# Design review: an antibody Fv against a bacterial YokE-like PH domain-containing protein

Target, the YokE-like PH domain-containing protein: MWRVFMSLTAITQGLPDDLSMQLLPNEVIYYFSYIAFQGGCGSSSSRQNYWIALSNKRVIYKTKVMEGSKNYVEKDGILPLDKISFIEVTEGQASEGCASSKIFQLRISSSGGTVIIPIPTKEKGYEIRKLYSQITEMTQE

Starting Fv, with heavy (HC) and light (LC) chains each numbered sequentially: VH: QVQLVQSGAEVKKPGASVKVSCKAFGYTFTGYYIHWVRQAPGQGLEWVGWIDPDDGDTNYAQKFQGRVTMTRDTSISTAYMELSRLRSDDTAVYYCARRNDNYLFFDIWGQGTMVTVSS VL: DIQMTQSPSSVSASVGDRVTIACRASESFDIIVNWYQQRPGKAPQLLIYANKNLQSGVPSRFSGSGSGTDFTLTINSLQPEDFATYYCQQDDITYTTFGGGTKLEIK

All structures and binding effects here are computed estimates that await experimental confirmation.

## The light-chain loops and their CDR-H3 neighbor

The first variant is LC T94F, in CDR-L3, where the threonine only grazes target Q38. The replacement increases predicted affinity for the target. The phenylalanine rests against target S101, and LC S28 gains a hydrogen bond to target Q48. The larger ring probably reaches surface that threonine cannot. This variant becomes the parent sequence.

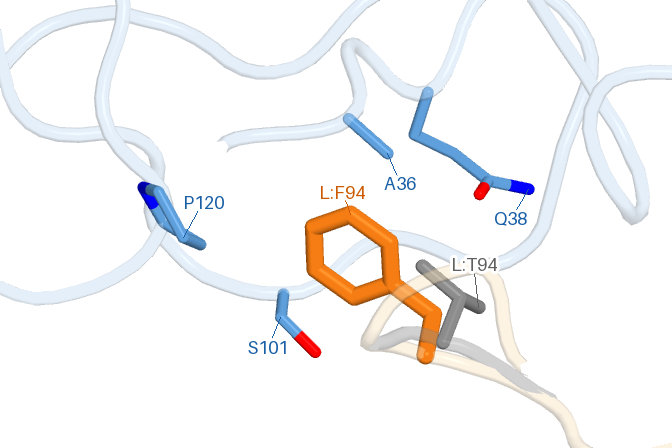
LC T94F near target A36, Q38, S101 and P120, with the old side chain gray, the new one orange and target residues blue. Here and below, any dashes link polar atoms that lie close in one sampled model; the text counts only contacts that most of the models share.

The next variant combines HC Y103I with LC S28T, I32Q and Y95H. In the parent sequence, HC Y103 hydrogen-bonds to the backbone of target Q13 and lies against G14, F32 and Y34. LC S28 bonds to target Q48, LC I32 contacts target Y34 and N49, and LC Y95 meets target G42. Predicted binding worsens sharply. No reliable bound arrangement emerges, so although the loss of aromatic and aliphatic packing is a plausible cause, no single replacement can be blamed.

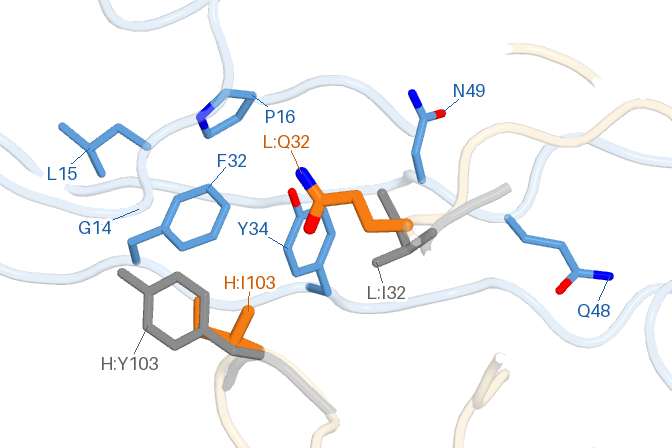
HC Y103I and LC I32Q, overlaid on the earlier pose, near target G14, F32, Y34, Q48 and N49.

LC D92K reverses the charge of a CDR-L3 aspartate that sits against target G42. Modelled affinity falls. The binder shifts, and the lysine lies against target Q48. HC Y33 gains a hydrogen bond to the backbone of target P120, HC D54 a salt bridge to target K122, and HC D55 contact with target K102. Meanwhile, LC S28 loses its bond to target Q48 and LC I93 leaves target I35. A positive charge may suit this loop poorly, since it holds target R47, the aspartate's salt-bridge partner in the starting design.

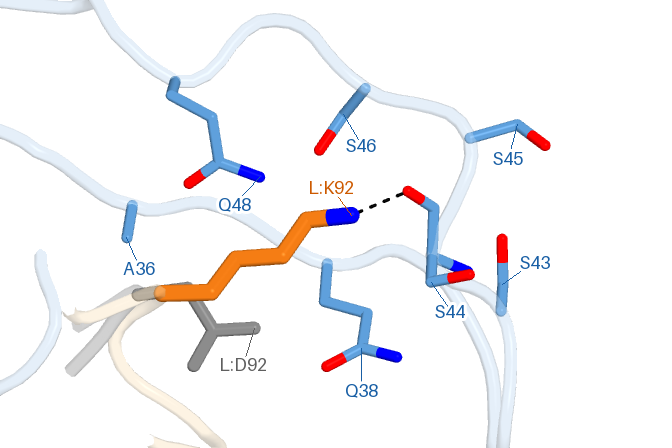
LC D92K beside target Q38, S43 to S46 and Q48.

## CDR-H3 and CDR-L3 along target F32 to A36

HC Y33H, D57S, N102D and Y103L arrive together. HC Y33 only brushes target T121, and HC D57 has no consistent partner. HC N102 hydrogen-bonds to the backbone of target F32, rests on S33 and pairs backbone to backbone with Y34, while HC Y103 touches target Q13, G14, F32 and Y34. The prediction is that the combination enhances binding.

HC D102 keeps the backbone pairing and trades the bond to target F32 for a hydrogen bond to S33 and a salt bridge with K124. HC L103 retains only target F32, while HC H33 and S57 remain peripheral. LC S28 loses its bond to target Q48, and LC D30 lets go of target N49. The new charge pair is a likely contributor, though this variant cannot separate the replacements. All four join LC T94F in the parent sequence.

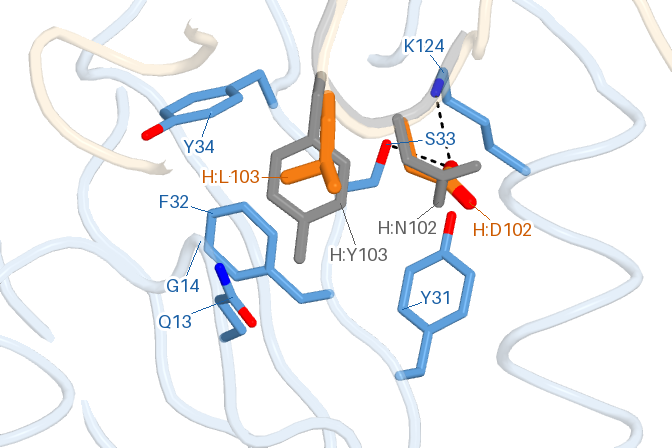
HC N102D and Y103L among target Q13, G14, F32, S33, Y34 and K124.

LC I93R replaces an isoleucine nestled against target I35, A36 and P120. It leaves the predicted hold on the target much looser than that of the parent sequence. Arginine still reaches target A36 and P120 but loses I35, and the backbone hydrogen bond between HC D101 and target K124 disappears. This nonpolar patch probably offers too little to repay stripping water from a charged group.

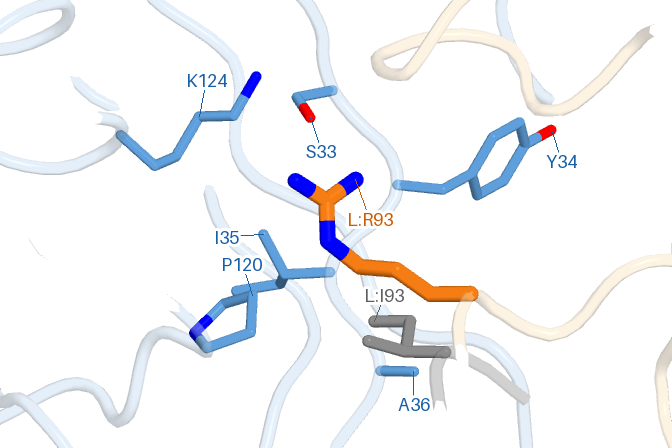
LC I93R with target I35, A36, P120 and K124.

HC D101L changes the CDR-H3 residue that makes that backbone bond to target K124. The replacement greatly decreases computed affinity. Leucine keeps the bond, so the contacts do not explain the drop. The aspartate may supply favorable charge near the lysine or help shape its own loop.

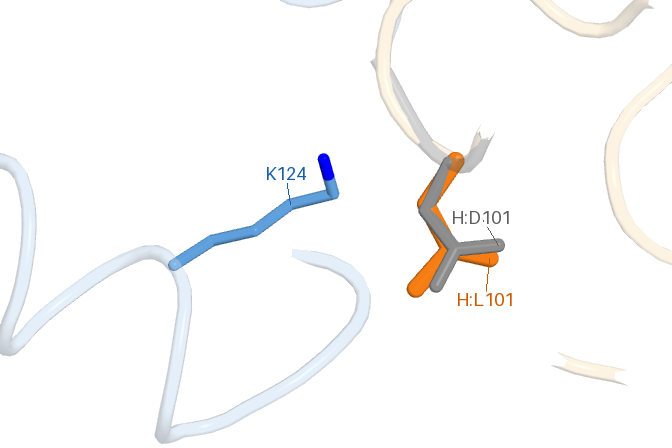
HC D101L beside target K124.

## Around target S45 to N49 and T121 to K124

LC D92K returns on the updated parent sequence, where the aspartate hydrogen-bonds to target S45. Predicted binding worsens markedly. The lysine only skims target S46 and N49. LC D30 gains contact with target Q48 and N49, LC I93 exchanges target P120 for Y34, and HC D101 loses its bond to target K124. Lysine is disfavored in both backgrounds, which suggests that a short, acidic side chain suits this site better.

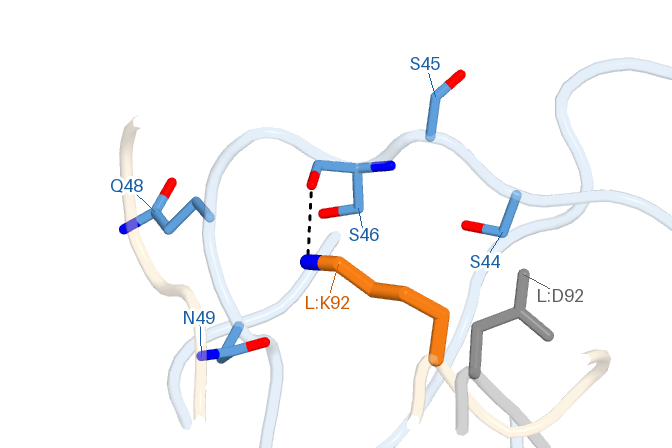
LC D92K near target S44, S45, S46, Q48 and N49.

Another variant joins HC D52Y and D102M with LC F29W and F94S. HC D52 lightly touches target T121, and LC F29 has no stable contact. HC D102 engages target S33, Y34 and K124, and LC F94 now lies on target A36 and Q38. Expected affinity is far lower. The variant cannot be placed on the target with confidence. Methionine cannot form the salt bridge and serine lacks the ring's surface, but their shares of the loss are unknown.

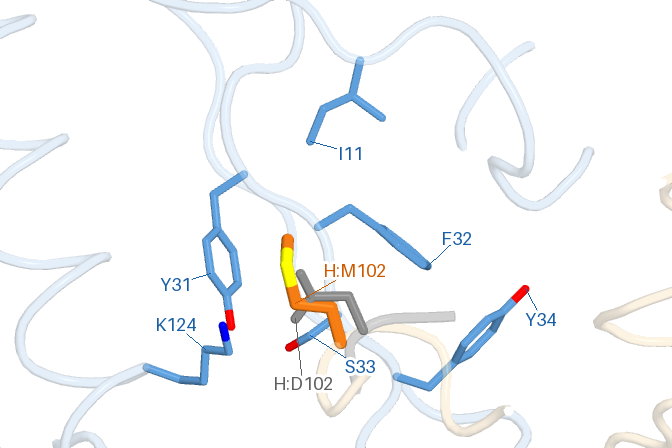
HC D102M with target F32, S33, Y34 and K124.

HC D52Y is then tried alone, at the CDR-H2 position on the fringe of target T121. The calculation indicates reduced binding. The tyrosine makes only glancing contact with target E123, apparently adding bulk without useful packing. The drop is smaller than for the combination, suggesting that the other replacements there carry a cost too.

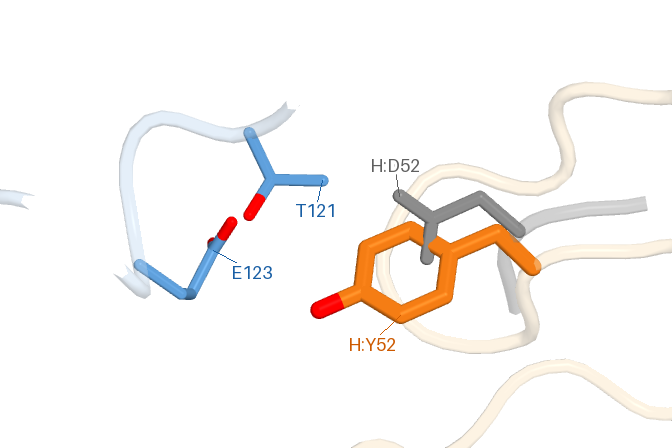
HC D52Y near target T121 and E123.

LC I32T alters the CDR-L1 isoleucine lying against target Y34 and N49. It leaves the modelled grip much looser. The threonine gives up that packing and hydrogen-bonds to target Q48. LC A50 gains contact with target G14 and LC F94 with target S46, while LC I93 loses target P120. The new polar bonds seem a poor exchange for nonpolar contact with the tyrosine ring.

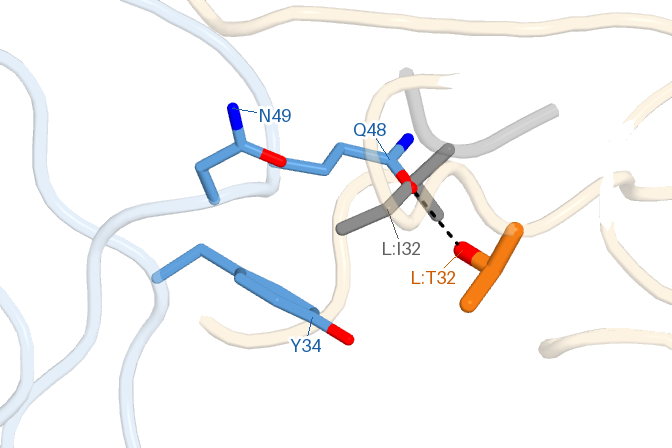
LC I32T beside target Y34, Q48 and N49.

## The loops surrounding target Y34

HC D102L and L103Q are combined with LC N53K and I93Y. In the parent sequence, HC D102 bonds to target S33, Y34 and K124, and HC L103 rests on target F32. LC N53 grazes target Q13 and G14, and LC I93 covers target I35, A36 and P120. Together, the changes strongly decrease predicted affinity. No dependable pose is found. Removing the acid, making HC 103 polar and enlarging LC 93 could each contribute, but none is isolated.

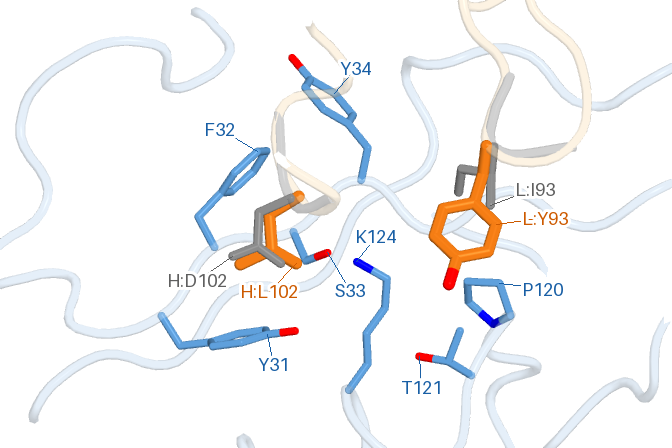
HC D102L and LC I93Y, overlaid on the earlier pose, near target S33, Y34, P120 and K124.

LC D91M replaces a CDR-L3 aspartate with no persistent target contact. Computed binding worsens substantially. The binder moves, and methionine just reaches target N49. LC A50 gains target G14, but HC D101 loses its bond to target K124 and LC I93 leaves target P120. The aspartate may act indirectly, keeping the binder's loops in position.

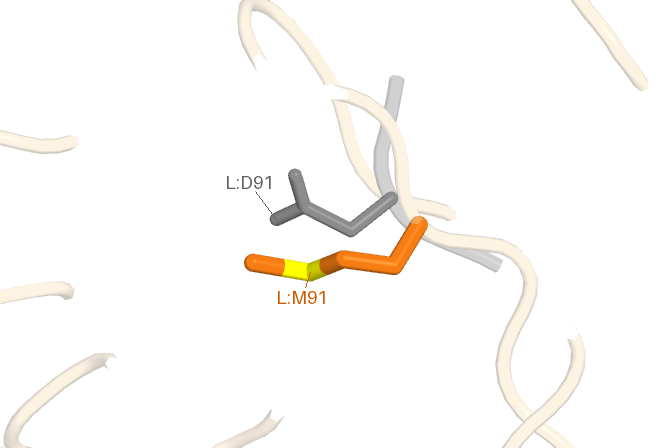
LC D91M, with the old binder overlaid on the new pose and no target residue close enough to draw.

LC I32Y puts an aromatic ring where isoleucine meets target Y34 and N49. Predicted affinity drops steeply. There is no trustworthy pose from which to read new contacts. Tyrosine may be too large, and together with the threonine result, this suggests a site that favors a medium-sized, nonpolar side chain.

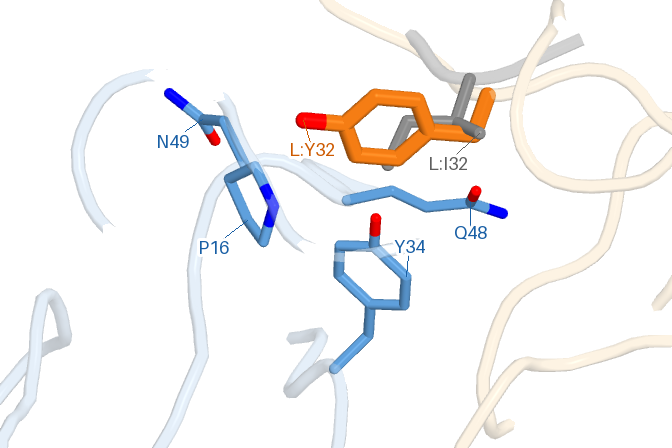
LC I32Y with target P16, Y34, Q48 and N49.

LC D91L places a branched hydrophobic residue at the aspartate that lacks a steady target partner. It is predicted to reduce binding severely. As with methionine, the pose moves and the new side chain scarcely meets target N49. LC F94 gains target F37, while HC D101 and D102 lose their hydrogen bonds to target K124 and S33, respectively. Both replacements at LC 91 disturb heavy-chain contacts, which supports a structural role for the aspartate.

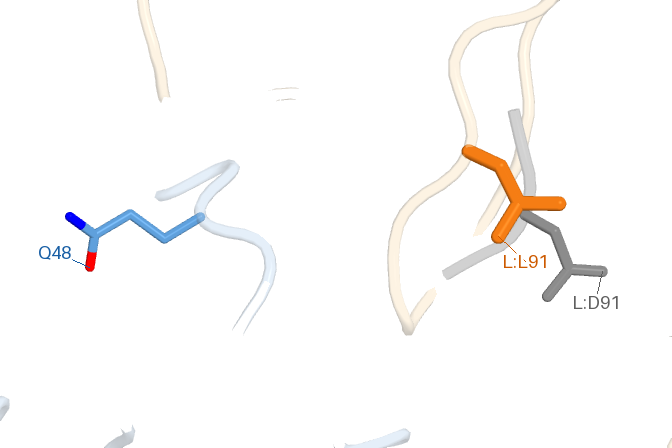
LC D91L with target Q48.

HC D102N restores the starting asparagine where aspartate bonds to target S33, Y34 and K124. It leaves the predicted hold looser than that of the parent sequence. Asparagine keeps the packing on target S33 and the backbone pairing with Y34, and regains the bond to the F32 backbone, but loses the S33 hydrogen bond and the K124 salt bridge. Because the two side chains are nearly the same size, this reversal points to the carboxylate as a contributor to the earlier combined gain.

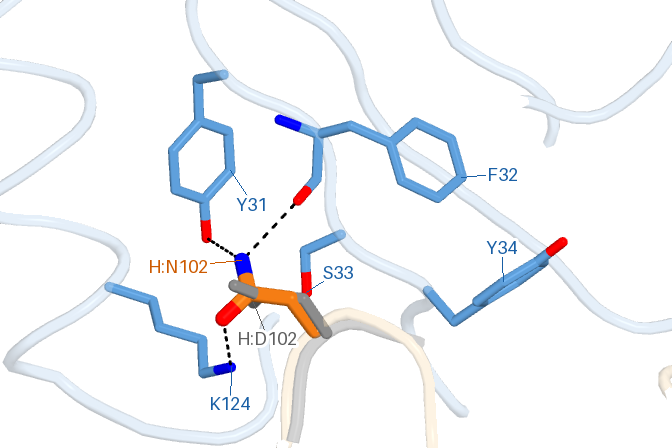
HC D102N beside target F32, S33, Y34 and K124.

## The interface as a whole

The best design carries LC T94F and HC Y33H, D57S, N102D and Y103L. Its predicted binding is far better than that of the starting Fv, and its interface is modelled with confidence.

Final sequence: VH: QVQLVQSGAEVKKPGASVKVSCKAFGYTFTGYHIHWVRQAPGQGLEWVGWIDPDDGSTNYAQKFQGRVTMTRDTSISTAYMELSRLRSDDTAVYYCARRNDDLLFFDIWGQGTMVTVSS VL: DIQMTQSPSSVSASVGDRVTIACRASESFDIIVNWYQQRPGKAPQLLIYANKNLQSGVPSRFSGSGSGTDFTLTINSLQPEDFATYYCQQDDIFYTTFGGGTKLEIK

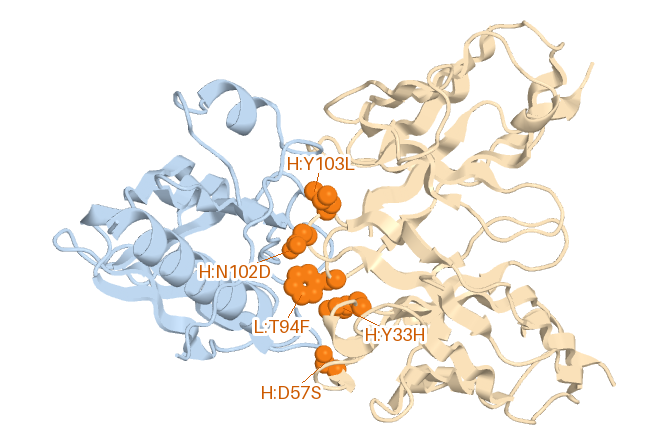
The whole final complex, with the target pale blue, the binder pale orange and side chains that differ from the start as orange spheres.

The predictions favor a CDR-H3 that pairs with the target strand at Y34 and presents acid toward K124. Aspartate is preferred over asparagine at HC 102 and over leucine at HC 101. Leucines at HC 103 and 104 cover target F32 and Y34, although the separate value of HC L103, like that of HC H33 and S57, is untested.

On the light chain, they favor well-fitted nonpolar side chains: isoleucine at LC 32 against target Y34 and N49, isoleucine at LC 93 on target I35, A36 and P120, and phenylalanine at LC 94 by target A36 and Q38. Aspartate is favored at LC 92, which bonds to target S45, and at LC 91, despite its lack of steady contact. The modelled polar links from LC K52 to target D17, LC Y49 to target Q13 and HC N59 to target S100 remain unprobed, as does the possible repulsion between HC D54 and target E123.

The predictions argue against positive charge at LC 92 or 93, small polar or bulky aromatic residues at LC 32, tyrosine at HC 52, and hydrophobic replacements for the aspartates at LC 91 and HC 101.